Q: The target is a SET domain-containing protein from the Terrabacteria group: MWFDHRLVMRPSPIHGVGTFTTQDITAGELLILVTGGLIYTREDRDLGRVRLAGELYNEEELPTGELIVTPKVFHYYINHADEPNIVDLTRHPASTQYVALRDIRAGEELTARYL
The starting binder is a nanobody, numbered sequentially along its chain: QVQLQESGGGLVQAGGSLRLSCVASGRSLSSDSMVWFRQAPGKERKFVAAIRVGDTDYAESVKGRFTISRDNAKNTVHLQMNSLKPEDTAVYYCHSLDITTLEIYWGKGTQVTVSS

Predicted complex (target, then binder):
């Protein structure tokens, strides 16, 4: 998991907590990379082999029927906008790769379009 | 050594069509995302369209007019641009992210000029 050092979290005028840049960002730059989640089966969860504090982790189902868990960090604090300034290039269940859609000025909130 | 090469730009009248191509060498594009950006004179470089493994995405200003597609056999991504407007005048750049190295590659760009 990697986040560009220019990113910070702050209260957002859009919703709750948002992610903001402290410096100018150029179109096409990689800003956020999320990989390396914990993968387990529904059986493993039902048997209590994996126990996580749900408030600190996000759990998603992979196409295989397995579960993946990732920590709740910057990528969970990206608010929606109809005209966003970042896009997830990969859309892979086990990874997220946010890239700048345009130049983004210091102080702007990073936003994505939810599907 | 990865290189991206755009082609297919030119001068066209409003309402016309152009088809851009981005050919990659040095790596396969079959599992990568490919993105078209454009930069109008005096403006910032902006997203136009992306193609992923099973999905496409478009800037709102080009939806319904532009179509991105991939030809894996030729290691090429295309941008079909229909119903062109003078505001589409820009240099169009191909962009790729290598998911394994996290390196970003840009083509040199191809000029599209739409006259009224």
């Amino acid at each position: 998991m990697w986040f560009d050092h220019r990113l910070v979290m702050r209260p957002s005028p859009i919703h709750g907590v948002g992610t903001f840049t402290t410096q100018d960002i150029t179109a096409g730059e990689l800003l956020i990379l999320v990989t390396g989640g914990l993968i387990y089966t529904r059986e493993d969860r039902d048997l209590g082999r994996v126990r996580l504090a749900g408030e600190l982790y996000n759990e998603e189902e992979l196409p295989t029927g397995e579960l993946i868990v990732t920590p709740k960090v910057f990528h969970y604090y990206i608010n929606h906008a109809d005209e966003p300034n970042i896009v997830d290039l990969t859309r892979h269940p086990a990874s997220t790769q946010y890239v700048a859609l345009r130049d983004i000025r210091a102080g702007e909130e990073l936003t994505a379009r939810y599907l | 050594q990865v290189q991206l090469q755009e082609s297919g730009g030119g001068l066209v009248q409003a309402g016309g069509s152009l088809r851009l191509s981005c050919v990659a060498s040095g790596r396969s594009l079959s599992s990568d995302s490919m993105v078209w950006f454009r930069q109008a004179p005096g403006k910032e470089r902006k997203f136009v369209a992306a193609i992923r493994v099973g999905d496409t995405d478009y800037a709102e200003s080009v939806k319904g007019r532009f179509t991105i597609s991939r030809d894996n056999a030729k290691n090429t991504v295309h941008l079909q641009m229909n119903s062109l407007k003078p505001e589409d005048t820009a240099v169009y750049y191909c962009h790729s992210l290598d998911i394994t190295t996290l390196e970003i590659y840009w083509g040199k760009g191809t000029q599209v000029t739409v006259s009224s």
Where do they meet?

A: All structures and binding outcomes here are computed, not measured. The site combines target strand residues, including V87, D88 and Q97, with loops carrying A27, G28, L30, L89 to R91, and L101. The nanobody's CDR1 and CDR2 face the stretch around L89, its CDR3 lies near G28 and L30, and its framework residues F37 and F47 cover L101.

Q: What does S33G+Y58D+L97F do?

A: It ranks worse than the starting sequence, which remains the parent. Binder S33 hydrogen-bonds to the backbone of target L89, L97 rests against target L30, and Y58 has no regular partner. Glycine removes the hydroxyl and phenylalanine adds bulk, but the mutant cannot be placed reliably, and the effects cannot be separated.

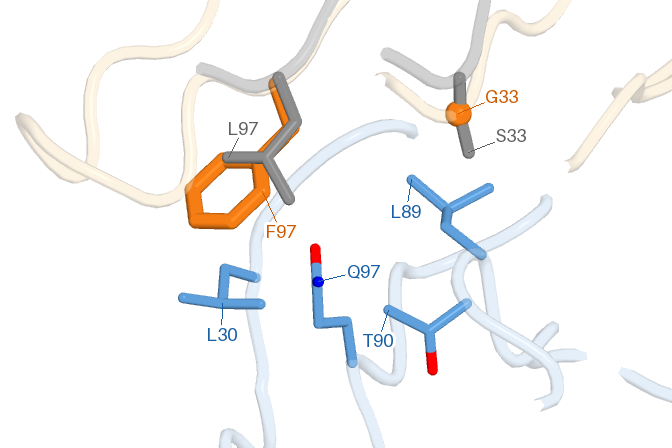
L97F and S33G near target L30, L89 and Q97, with old side chains gray, new ones orange and target residues blue. In every panel, a dashed line is a polar contact in that particular model; the description keeps to bonds found in a majority of the models.

Q: And S33N+R52Y+D55E?

A: Predicted affinity falls. In the parent, binder R52 hydrogen-bonds to the backbone of target D88 and L89, while D55 forms a salt bridge with target R91. Tyrosine cannot easily mimic arginine's hydrogen bonds, and the other mutations lengthen side chains that already reach their partners. Any could contribute, as no dependable pose emerges.

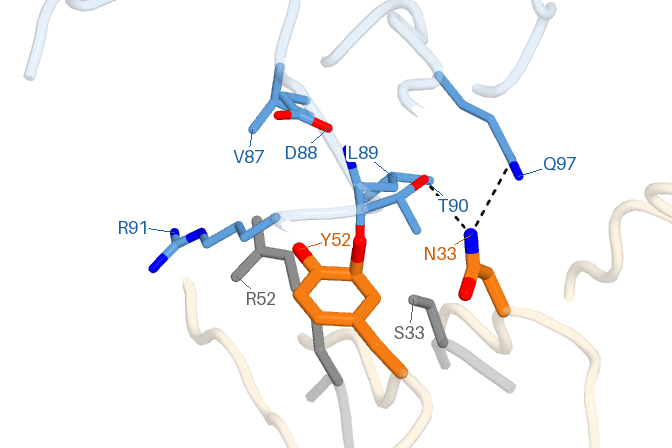
R52Y and S33N beside target D88, L89 and R91.

Q: What about L102I, in CDR3?

A: It is predicted to boost binding and becomes the parent sequence. The leucine only grazes target L30 and L33; isoleucine does the same and also brushes W2. Its different branching may suit this hydrophobic patch, though such light contacts explain little.

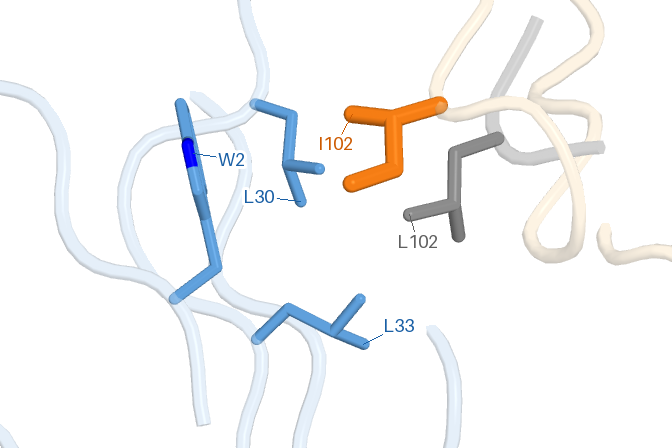
L102I near target W2, L30 and L33.

Q: How does R52H fare?

A: It ranks worse and is dropped. Binder R52 lies along target L89, T90 and R91 while bonding to the backbone there. Histidine eases the like-charge pairing with R91, but is probably too short to keep those bonds, and the model finds no convincing arrangement.

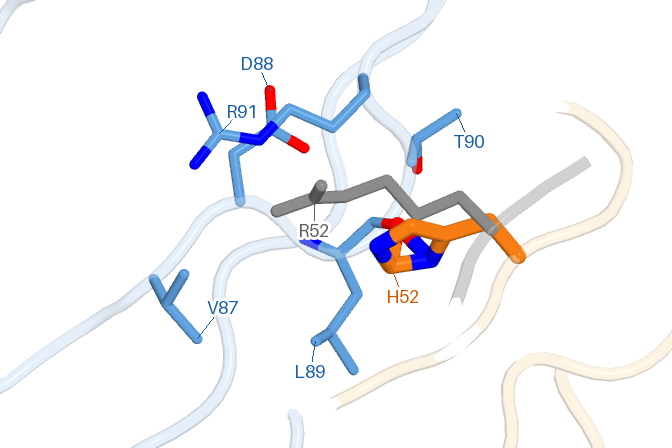
R52H beside target D88, L89, T90 and R91.

Q: What happens with S33H?

A: Predicted affinity falls sharply. The binder's small serine sits against target L89 and bonds to its backbone. A ring may not fit there, although the mutant's position is too uncertain to show a clash.

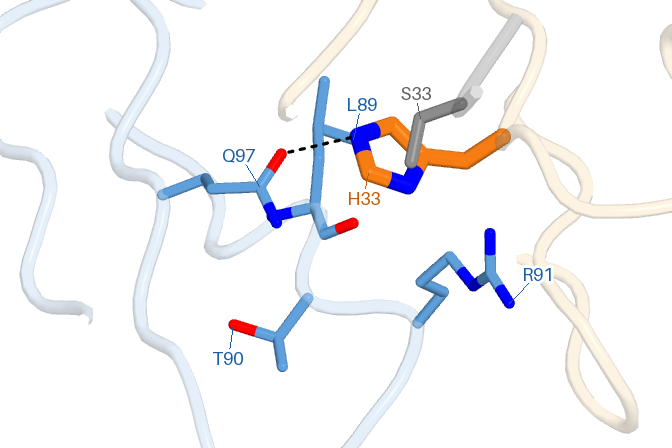
S33H near target L89, T90 and Q97.

Q: And S33G alone?

A: This is predicted to diminish binding, so serine stays. Glycine gives up the side chain that meets target L89, and the complex is no longer well defined. Since glycine cannot crowd anything, the serine seems to contribute something beyond being small.

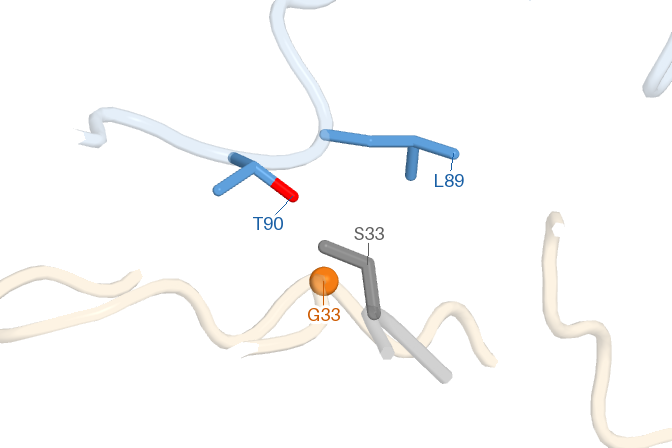
S33G next to target L89 and T90.

Q: What comes of R52H+D57Q+I99T+E103K?

A: The design ranks far better and takes over as the parent sequence. Binder H52 touches only target T90, losing arginine's backbone bonds. However, where D57 merely skimmed target V87, Q57 hydrogen-bonds to the backbone of D88 and leans on R91. T99 keeps isoleucine's contacts with target L33 and Q97, and position 103 has no consistent partner before or after.

Elsewhere, binder S33 switches its hydrogen bond from target L89 to Q97, which L97 now also touches, while F37 loses target L101 and W106 loses A27. Because R52H alone ranks worse, its context evidently matters. Q57 may take over arginine's hold on the backbone, but no design isolates it.

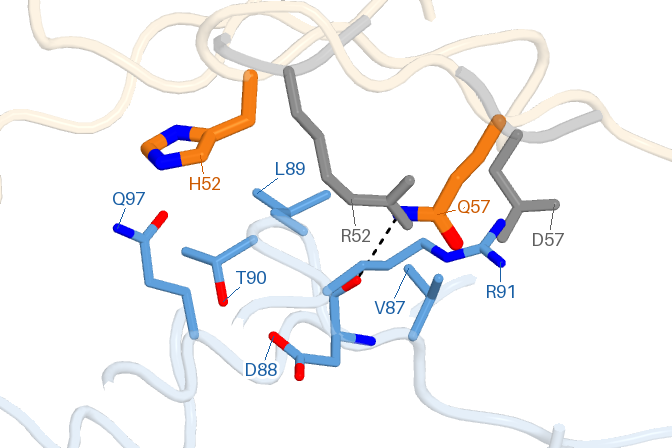
R52H and D57Q near target V87, D88, T90 and R91.

Q: How about S33K+D55G+T99I?

A: Predicted binding drops steeply, with no trustworthy pose. Lysine puts a long, charged chain where binder S33 meets target L89 and Q97. Glycine removes D55's faint contact with target T90 and R91, and isoleucine returns to a position facing target L33 and Q97. Earlier losses at binder position 33 make lysine a suspect, without proving it responsible.

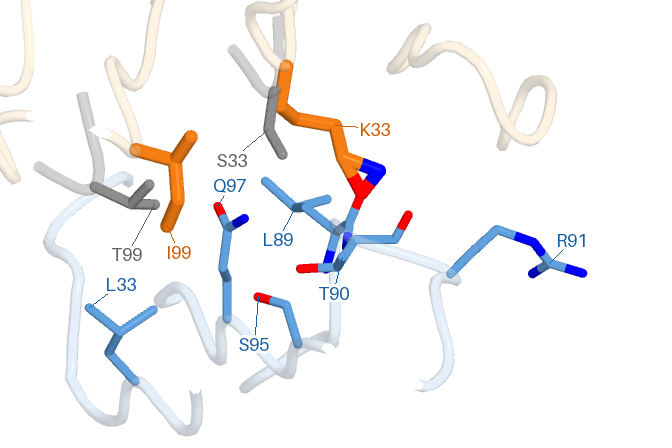
S33K and T99I near target L33, L89 and Q97.

Q: What does S33T+V35I+H52E+L97F give?

A: It ranks far worse than the parent. Binder S33 and V35 both touch target L89, H52 touches T90, and L97 meets L30 and Q97. Three mutations add bulk at occupied spots, and glutamate adds a charge. Crowding is plausible, but the new contacts cannot be determined.

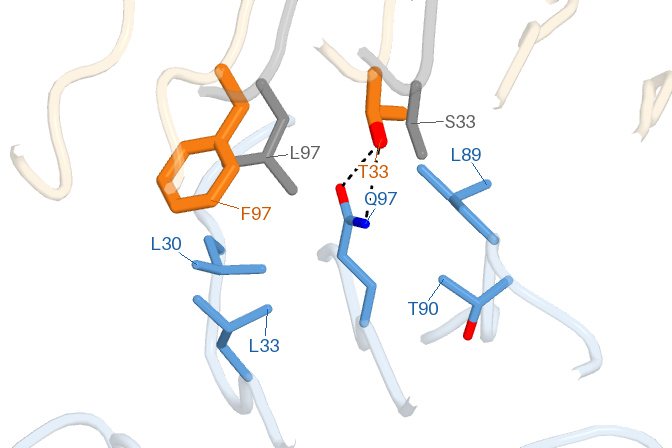
L97F and S33T near target L30, L89 and Q97.

Q: And L97F by itself?

A: It is predicted to diminish binding greatly. Binder L97 fits against target L30 and Q97, whereas the phenylalanine version finds no settled position. Both residues are hydrophobic, so the ring's size or rigidity is the likely problem. This mutation may also contribute to the losses in earlier combinations containing it.

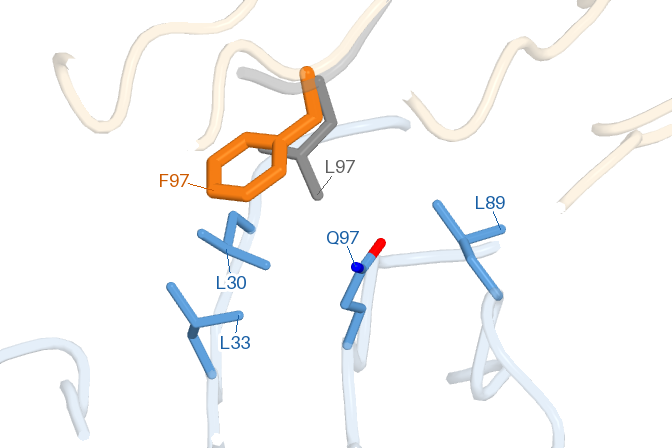
L97F, overlaid on the parent's pose, near target L30, L33, L89 and Q97.

Q: What is the effect of S28T+V53L+I104G?

A: Predicted affinity rises, and all three are carried into the parent sequence. Binder positions 28 and 53 have no lasting target contact in either form, and glycine gives up I104's contact with target E29 and L30.

The surrounding interface shifts. Binder A50 meets target L89 as S33 and V35 loosen from it, Q57 gains V87, and L97 trades L30 for V99. Removing the isoleucine might let the nanobody settle differently, but the gain cannot be assigned to one mutation.

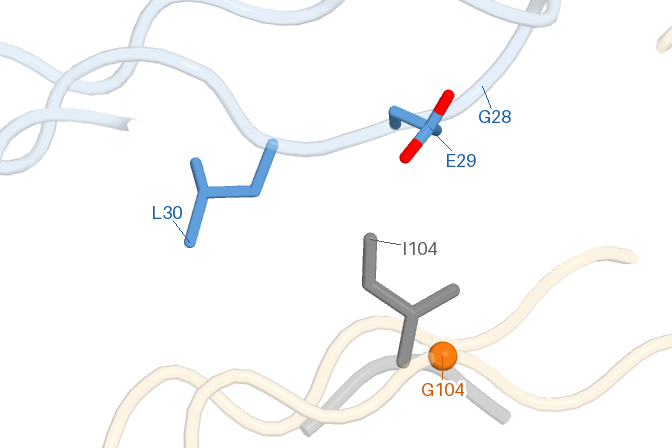
I104G near target G28, E29 and L30.

Q: How does D55I+H95F+L97F+I102T do?

A: It ranks far worse and yields no credible complex. Isoleucine removes binder D55's negative charge beside target R91, and F95 cannot make H95's hydrogen bond to the backbone of target G28. Threonine makes position 102 more polar where I102 now rests on target W2 and L30. L97F, replacing the leucine against target V99, is already unfavorable alone in the previous parent, so the others' costs are unknown.

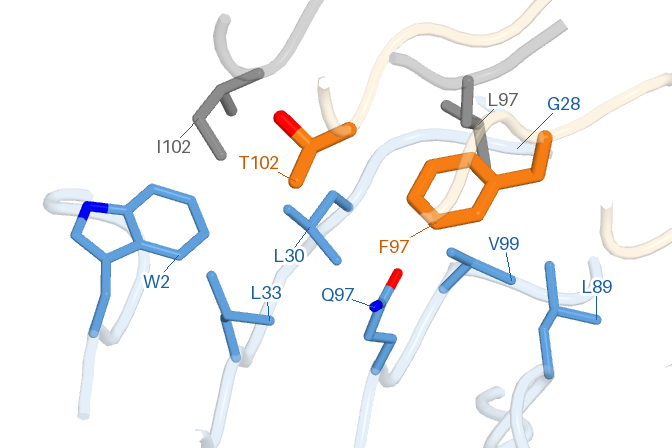
L97F and I102T near target W2, L30, L33 and V99.

Q: What about V35S+A50G+H95R?

A: A large fall in affinity is predicted. The first two mutations strip nonpolar surface from beside target L89, which binder A50 contacts and V35 just reaches. Arginine can donate hydrogen bonds, but may be too long to replace H95 against target G28. With the pose unresolved, both explanations remain open.

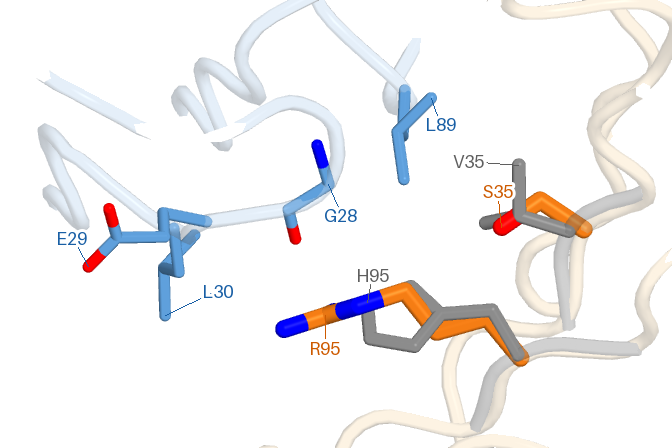
H95R and V35S, overlaid on the parent's pose, near target G28 and L89.

Q: What does S33D change?

A: It ranks worse, so the parent stands. Binder D33 lies against target L89 and lacks serine's hydrogen bond to Q97. Exchanging a polar partnership for a charge next to a leucine probably accounts for the loss.

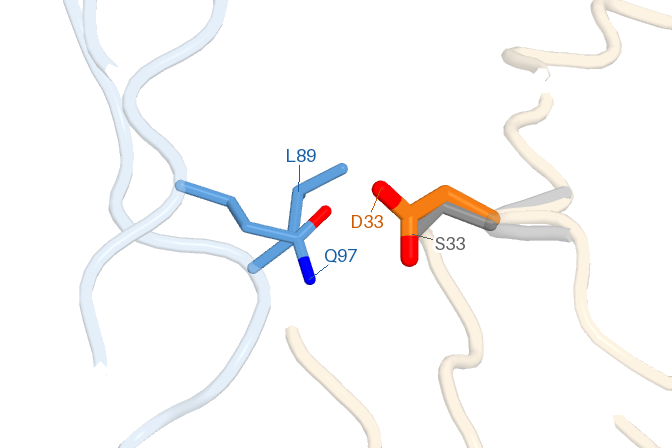
S33D beside target L89 and Q97.

Q: And S33Y+Q57E+L97M?

A: These are predicted to diminish binding severely, leaving the placement uncertain. Tyrosine is much larger than binder S33, and methionine is more flexible than L97 against target V99. In the parent, Q57 hydrogen-bonds to target R91 and the D88 backbone. Glutamate could attract the arginine but lacks glutamine's hydrogen-bond donor. The individual effects are unknown.

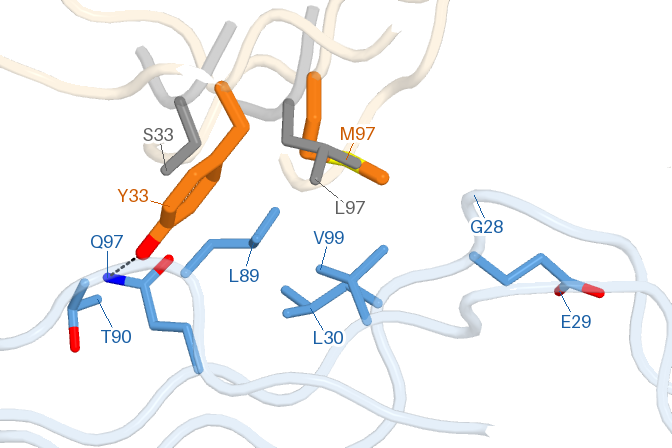
S33Y and L97M near target L30, L89, Q97 and V99.

Q: How does S33L compare?

A: It ranks far worse and is not kept. Leucine cannot make binder S33's hydrogen bond to target Q97, and no clear pose results. The pattern at this position suggests that both serine's size and its hydroxyl matter.

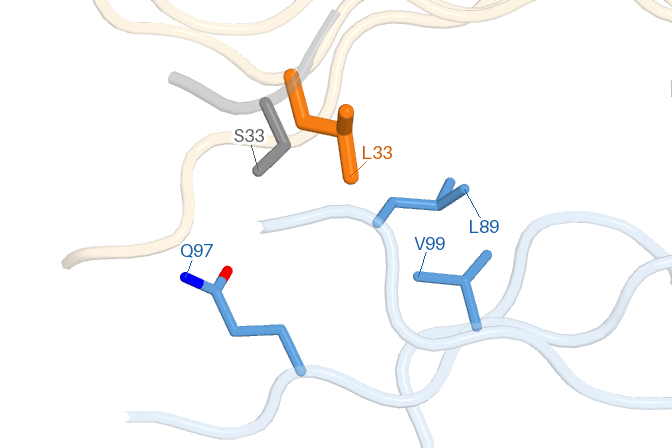
S33L near target L89, Q97 and V99.

Q: Which design is best overall?

A: The one carrying S28T+R52H+V53L+D57Q+I99T+L102I+E103K+I104G ranks far better than the start, with moderate confidence in its predicted interface. Its sequence is: QVQLQESGGGLVQAGGSLRLSCVASGRTLSSDSMVWFRQAPGKERKFVAAIHLGDTQYAESVKGRFTISRDNAKNTVHLQMNSLKPEDTAVYYCHSLDTTTIKGYWGKGTQVTVSS

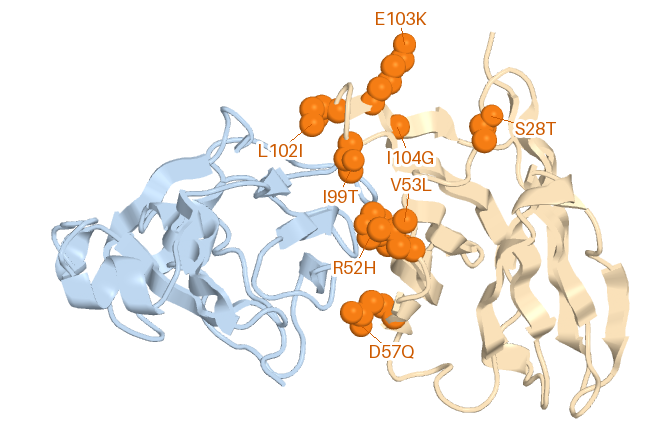
The final complex, with the target pale blue, the binder pale orange and side chains that differ from the start as orange spheres.

Q: What does this target want from a binder?

A: The predictions favor polar side chains that reach its backbone: binder Q57 at target D88, also bonding to R91, and H95 at G28. Neither is tested alone. The clearest preference is for serine at binder position 33, facing target Q97.

Around these, the best design uses compact nonpolar residues: A50 against target L89, L97 against V99, and I102 against W2 and L30. Binder T99 meets target L33 and Q97, and D55 sits beside R91. The framework's aromatic residues complete the interface, with F37 and W106 at target G28 and F47 at V87 and L101, where it also forms a backbone hydrogen bond.

The predictions argue against replacing binder S33 with glycine, aspartate or anything bulky, against phenylalanine at binder position 97, and against giving up R52 without accompanying changes.